# Shaping a minibinder interface against MsrB

The target is bacterial peptide methionine sulfoxide reductase MsrB, an enzyme that repairs oxidized methionine in proteins. The site considered here consists mostly of loops, with several strand residues, and offers a mixture of nonpolar side chains, charged groups and exposed backbone.

Target sequence: MTDSASGYDLTPLTPEKVSELAAGLTAEERSVLLDHGTERPFCGTLLDNKKSGTYHCRLCDLPLFSSAAKFDSGTGWPSFFQPFDPAHIRYLEDSSLGMVRTEIRCPRCDSHLGHVFPDGPAPTGQRYCLNSIAMVFREQG

Starting binder, a helical design of 64 residues: DEEQEMYDLLYLLANAYYRFEKFPGSKKYREELEAALKLFEPYVDKDPEYKKLYEKAMKALKEN

Co-folded model of the target and the binder:
Amino acid sequence: MTDSASGYDLTPLTPEKVSELAAGLTAEERSVLLDHGTERPFCGTLLDNKKSGTYHCRLCDLPLFSSAAKFDSGTGWPSFFQPFDPAHIRYLEDSSLGMVRTEIRCPRCDSHLGHVFPDGPAPTGQRYCLNSIAMVFREQG
Amino acid sequence: DEEQEMYDLLYLLANAYYRFEKFPGSKKYREELEAALKLFEPYVDKDPEYKKLYEKAMKALKEN
Repeated sequence: MTDSASGYDLTPLTPEKVSELAAGLTAEERSVLLDHGTERPFCGTLLDNKKSGTYHCRLCDLPLFSSAAKFDSGTGWPSFFQPFDPAHIRYLEDSSLGMVRTEIRCPRCDSHLGHVFPDGPAPTGQRYCLNSIAMVFREQG
Repeated sequence: DEEQEMYDLLYLLANAYYRFEKFPGSKKYREELEAALKLFEPYVDKDPEYKKLYEKAMKALKEN
């Protein structure tokens, strides 16, 4: 049993459990979360969200980012400078387009979230750039 | 498919542009932006907003 410092169970879900949860997703949601797709820019409902709260993985509901870390990057996708908990993001090297990037995934369900870049603002210098459709916002953190 | 390829490349371009704008002296980020622009070029006329991003990125390369 693997718990994060913030008290969440990080035990990877079985493929059977992932399939069960994915049955409740739309085709577009599955395309991004399970098939590594990218949502259309500027169309995500969370892009301009200014409310206080927590952004959770759409598939397994693990908290991923706090509104306190959200900033406007102007890229067309939501941006954060740090995760809710350092252990709540899984990092993978991605060289699929002839450039090396760092992909980010939910560590519990392995859903694709987006990428992280070392060009972000203080205090971390990091910019987590996510598909809005990969997250569910829960107001009040 | 072609639409998904377009969004992947647009995401690549938007993020490469962001990094180059922040660090315009970086040879690595300049090269990455140039590559992202070349990859996106076939799609530039699909939407006026994508064309605006493309043109802003091209201008930034010329001015730095």

All structures and outcomes here are predictions, with no experimental measurement of binding behind them. Each step makes one substitution in the template, meaning the best design so far, and is judged against it. At the start, the binder meets the target mainly through its first helix.

## 1. A35H

Predicted affinity rises with A35H. In the binder's second helix, Ala35 only grazes target Met99. Histidine reaches farther, lying against target Gly98 and Met99 and hydrogen bonding to the backbone of Leu97. Fuller coverage of this loop probably accounts for the gain, and His35 enters the template.

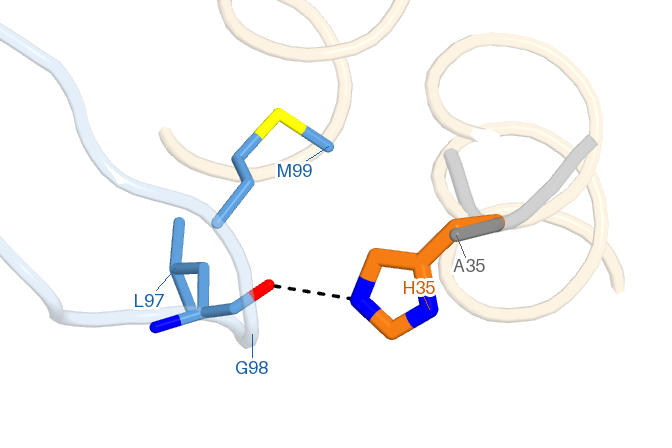
A35H, with the old side chain in gray, the new one in orange, and target Leu97, Gly98 and Met99 in blue. Only one of the repeated predictions is pictured each time, with dashes for its possible hydrogen bonds; a bond that most other predictions lack is treated as absent in the text.

## 2. A16M

The calculation favors A16M. Binder Ala16, in the first helix, has no lasting contact with the target, whereas methionine reaches target Met99 and Phe117. Its flexible, nonpolar chain seems well suited to these hydrophobic partners. Nearby, binder Asn15 gains a backbone hydrogen bond to target Arg127, and binder Arg19 loses contact with Phe117. Met16 is carried forward.

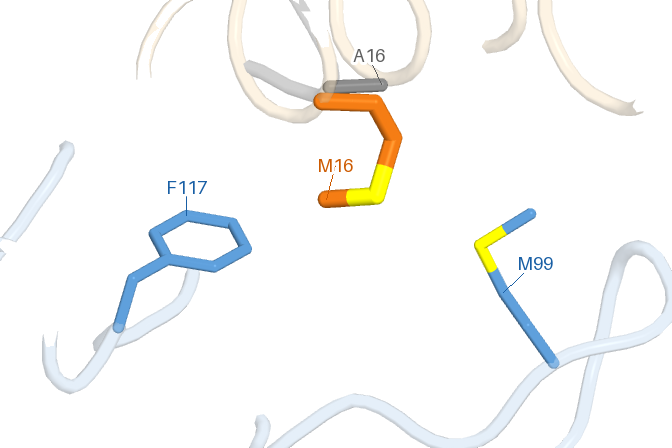
A16M beside target Met99 and Phe117.

## 3. L9P

With L9P, the modelled interface deteriorates sharply. Binder Leu9 rests against target Leu97, which proline scarcely reaches. Proline also lacks the amide hydrogen needed for helical hydrogen bonding, so it may distort the first helix. A new salt bridge from binder Arg19 to target Asp119 and a contact from binder Leu39 to Leu97 do not compensate. The template keeps Leu9.

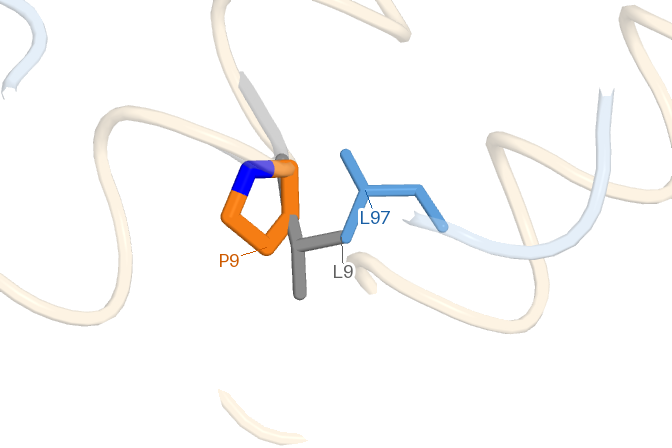
L9P next to target Leu97.

## 4. E49I

E49I leaves predicted affinity about level. Binder Glu49, in the third helix, makes no consistent contact with the target, while isoleucine meets target Phe42. The pairing is chemically reasonable, but it may be too peripheral to matter, and Glu49 stays.

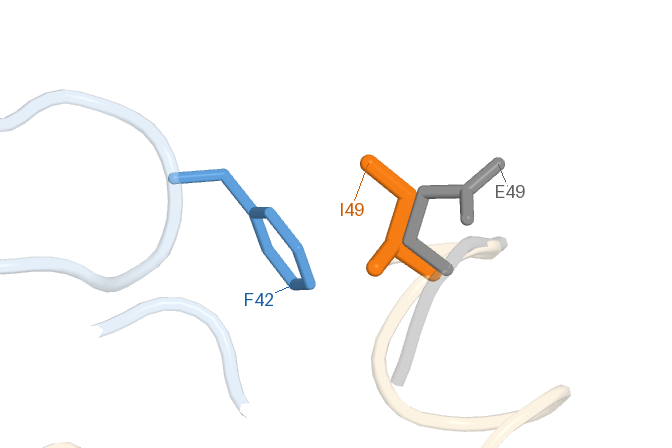
E49I and target Phe42.

## 5. Y7A

Y7A is predicted to be harmful. From the binder's first helix, Tyr7 spreads across target Thr38, Arg40 and Pro41, while alanine retains only Thr38. Binder Leu39 gains contact with target Leu97, but this apparently cannot replace the broad surface that the ring offers the loop. Tyr7 is retained.

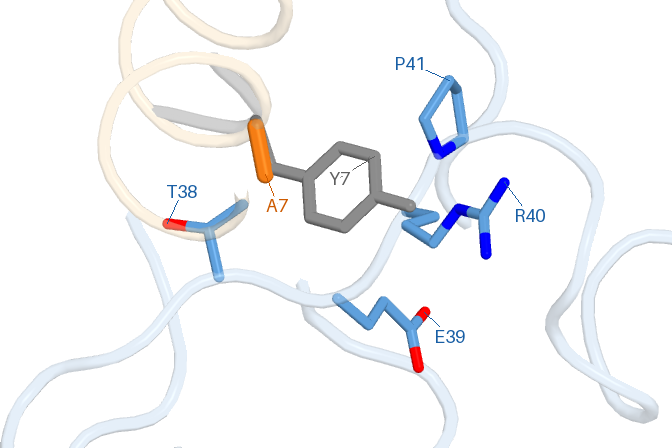
Y7A against the target loop from Thr38 to Pro41.

## 6. F23A

Predicted affinity falls with F23A. Binder Phe23, in the loop after the first helix, lies against target Asp119. Alanine loses this contact, and binder Lys22 also stops packing against Asp119. The ring may therefore both cover the target and help position its neighbor. The template is unchanged.

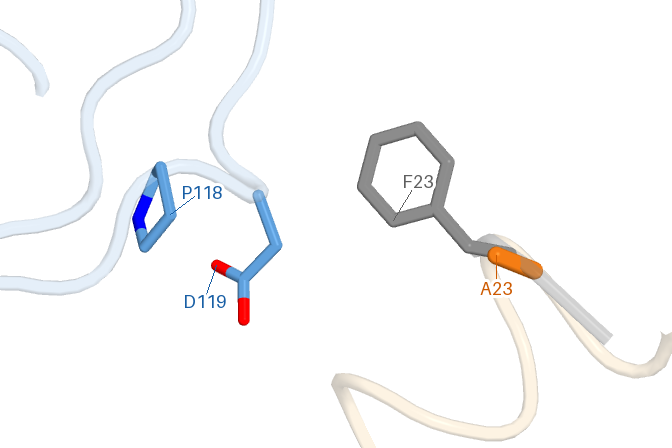
F23A near target Pro118 and Asp119.

## 7. R19A

The modelled interface improves with R19A. At this position in the binder's first helix, arginine and alanine both touch target Asp119, so the contacts do not explain the gain. One possibility is that a long, charged side chain is costly to confine when it forms no salt bridge, as is the case in the template. Ala19 joins His35 and Met16.

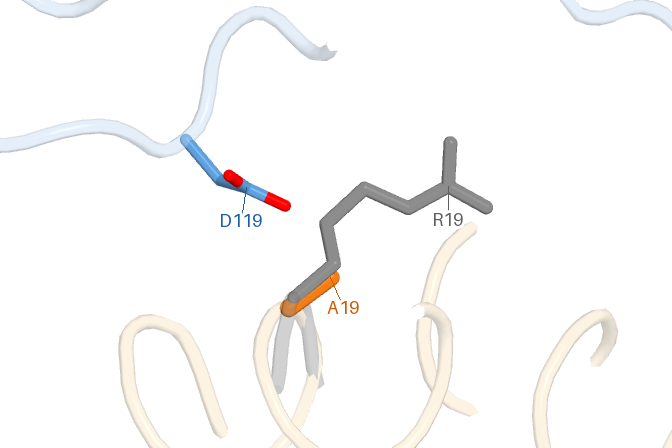
R19A facing target Asp119.

## 8. H35L

H35L is predicted to be harmless, though it brings no gain. Leucine preserves the contacts of binder His35 with target Gly98 and Met99 but gives up the hydrogen bond to the Leu97 backbone. Read alongside step 1, this suggests that having enough bulk to reach the loop matters more than that bond. His35 remains.

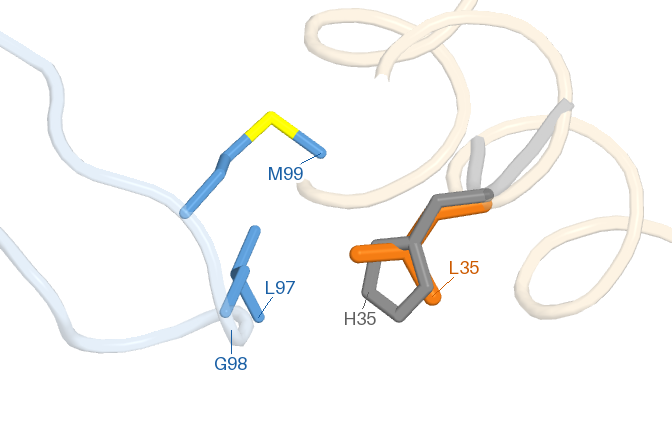
H35L alongside target Leu97, Gly98 and Met99.

## 9. Y18Q

Y18Q is disfavored by the calculation. Binder Tyr18, in the first helix, contacts target Ser73, Thr75, Asp119 and Arg127. Glutamine keeps Thr75 and Arg127 and hydrogen bonds to the Ser73 backbone, but no longer reaches Asp119. Binder Ala19 trades its packing against Asp119 for a backbone hydrogen bond, while binder Lys22 loses its bond to that residue's backbone. A broad, rigid ring appears to bridge these polar loops better than a flexible amide, and Tyr18 is kept.

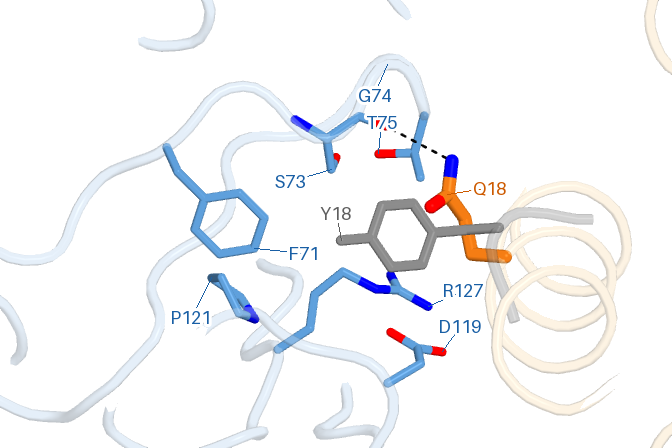
Y18Q among target residues including Ser73, Thr75, Asp119 and Arg127.

## 10. E32D

The calculation is indifferent to E32D. Binder Glu32, in the second helix, touches target Met99, and aspartate does so too despite being one methylene shorter. Exact reach seems unimportant here, and the template retains Glu32.

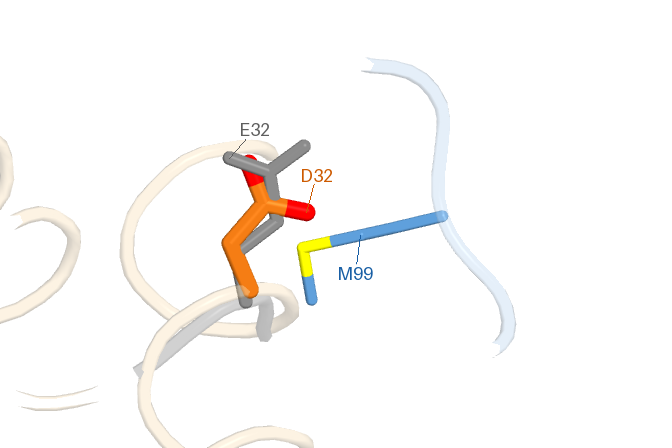
E32D beside target Met99.

## 11. L12W

Predicted affinity falls steeply with L12W. Binder Leu12, midway along the first helix, nestles among target Leu97, Met99 and Arg101. Tryptophan keeps these partners and adds target Phe117, so lost contacts are not the explanation. The large indole may crowd a space that leucine already fills, disturbing the way the helix sits. Leu12 stays.

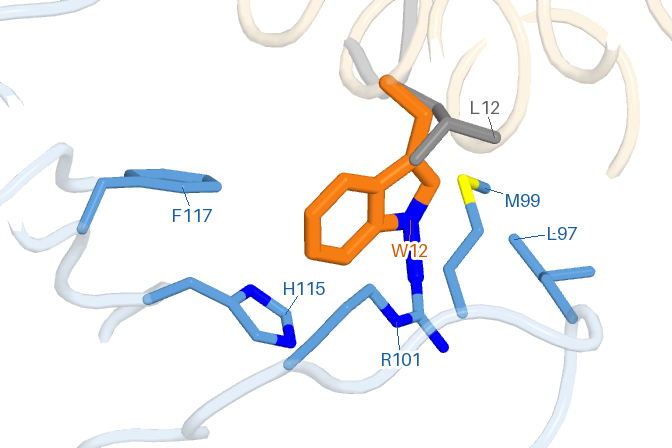
L12W with target Leu97, Met99, Arg101, His115 and Phe117.

## 12. D8N

D8N makes little difference to predicted affinity. Binder Asp8, in the first helix, hydrogen bonds to target Thr38, whereas asparagine only brushes it. Neither the bond nor the negative charge appears essential, perhaps because water competes for such polar groups. The template keeps Asp8.

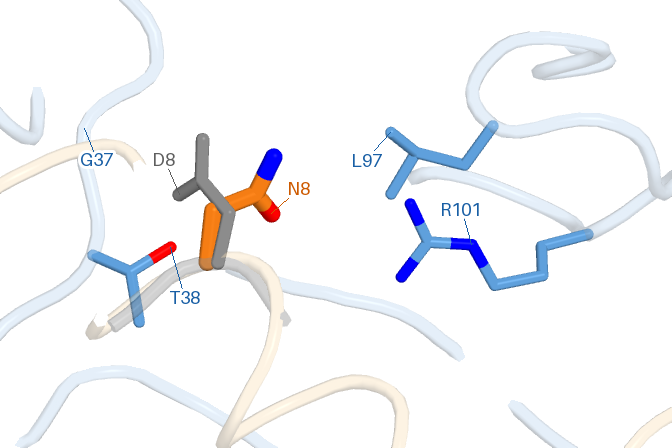
D8N near target Gly37, Thr38, Leu97 and Arg101.

## 13. L10Y

The modelled interface fares about the same with L10Y. Binder Leu10, in the first helix, touches target Pro41, and tyrosine extends that contact to Phe42 and Trp77. Binder Glu49 also comes to touch Phe42. As in step 4, reaching this phenylalanine brings no evident benefit, and Leu10 remains.

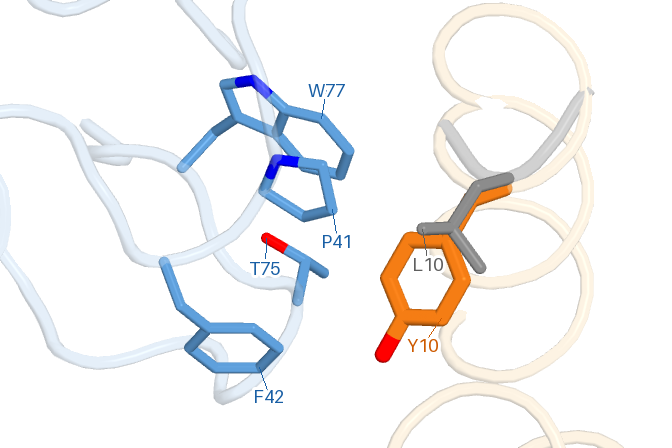
L10Y with target Pro41, Phe42, Thr75 and Trp77.

## 14. K22V

K22V is neither favored nor disfavored. At the end of the binder's first helix, Lys22 lies against target Asp119 and hydrogen bonds to the backbones of Asp119 and Gly120. Valine keeps only the packing, and binder Ala19 loses its contact with Asp119. The lysine's bonds may do little more than repay the cost of immobilizing it. Valine is not adopted.

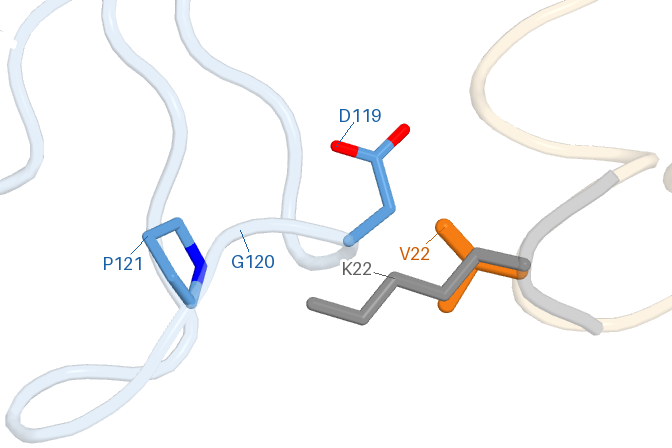
K22V by target Asp119, Gly120 and Pro121.

## 15. E32Q

Predicted affinity holds steady with E32Q. Glutamine removes the charge of binder Glu32 while maintaining contact with target Met99. Together with step 10, this implies that the position demands neither a precise length nor a charge. Glu32 again stays.

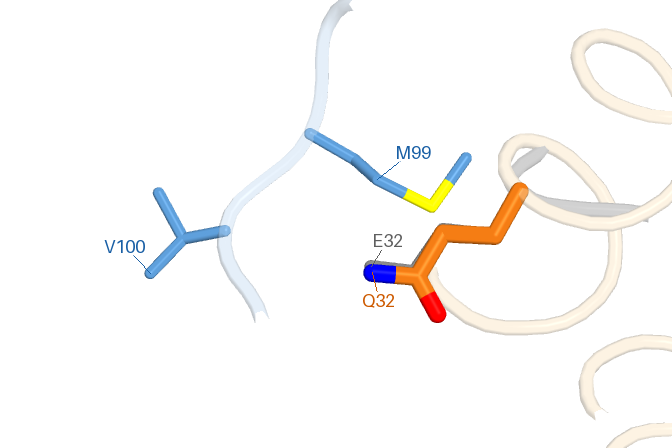
E32Q next to target Met99 and Val100.

## 16. Q4H

Q4H is predicted to be neutral. Near the start of the binder's first helix, Gln4 touches target Gly37 and hydrogen bonds to the Thr38 backbone. Histidine bonds to target Ser31 instead, apparently exchanging one polar attachment for another of similar worth. Gln4 is retained.

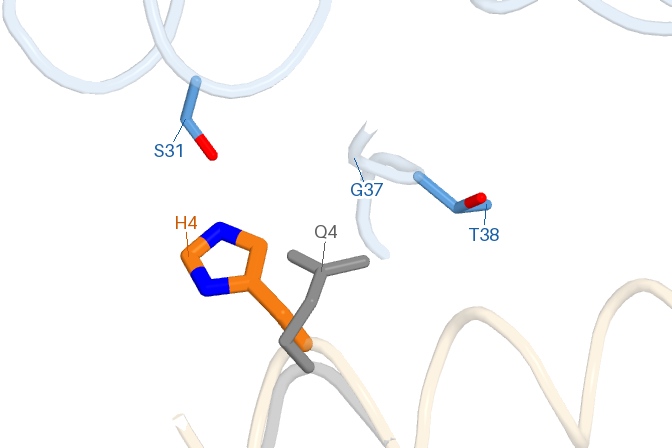
Q4H with target Ser31, Gly37 and Thr38.

## The resulting design and what the target favors

The best design carries A16M/R19A/A35H. The calculation favors it strongly over the starting binder, and its interface is predicted with confidence.

Final sequence: DEEQEMYDLLYLLANMYYAFEKFPGSKKYREELEHALKLFEPYVDKDPEYKKLYEKAMKALKEN

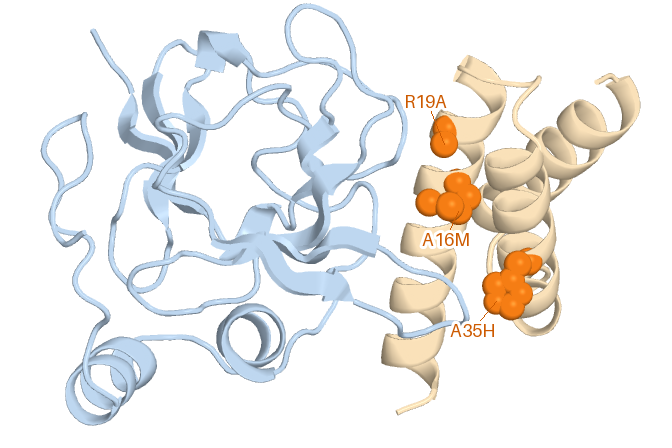
The whole final complex, with the target in pale blue, the binder in pale orange and the side chains of A16M/R19A/A35H as orange spheres.

The predictions favor a binder that lays one helix across the site and covers the target's loops with aromatic rings. Binder Tyr7 lies over target Thr38, Arg40 and Pro41, binder Tyr18 spans from target Ser73 to Asp119, and binder Phe23 adjoins Asp119. Binder Tyr11, against target Thr38, Trp77, His115 and Cys129, and binder Asn15, against target Phe117 and Arg127, also look central, although no substitution tests them.

Around target Leu97, Met99 and Phe117, the models prefer side chains of moderate size, mostly nonpolar: leucine at binder positions 9 and 12, methionine at 16, and histidine or leucine at 35. At binder position 19, alanine is preferred to arginine despite the nearby target aspartate. Binder positions 4, 8, 10, 22, 32 and 49 tolerate the alternatives tried, even when contacts are added or hydrogen bonds lost. The changes to avoid, according to the predictions, are proline at position 9 of the binding helix, tryptophan at position 12, and removal of the rings at positions 7, 18 and 23.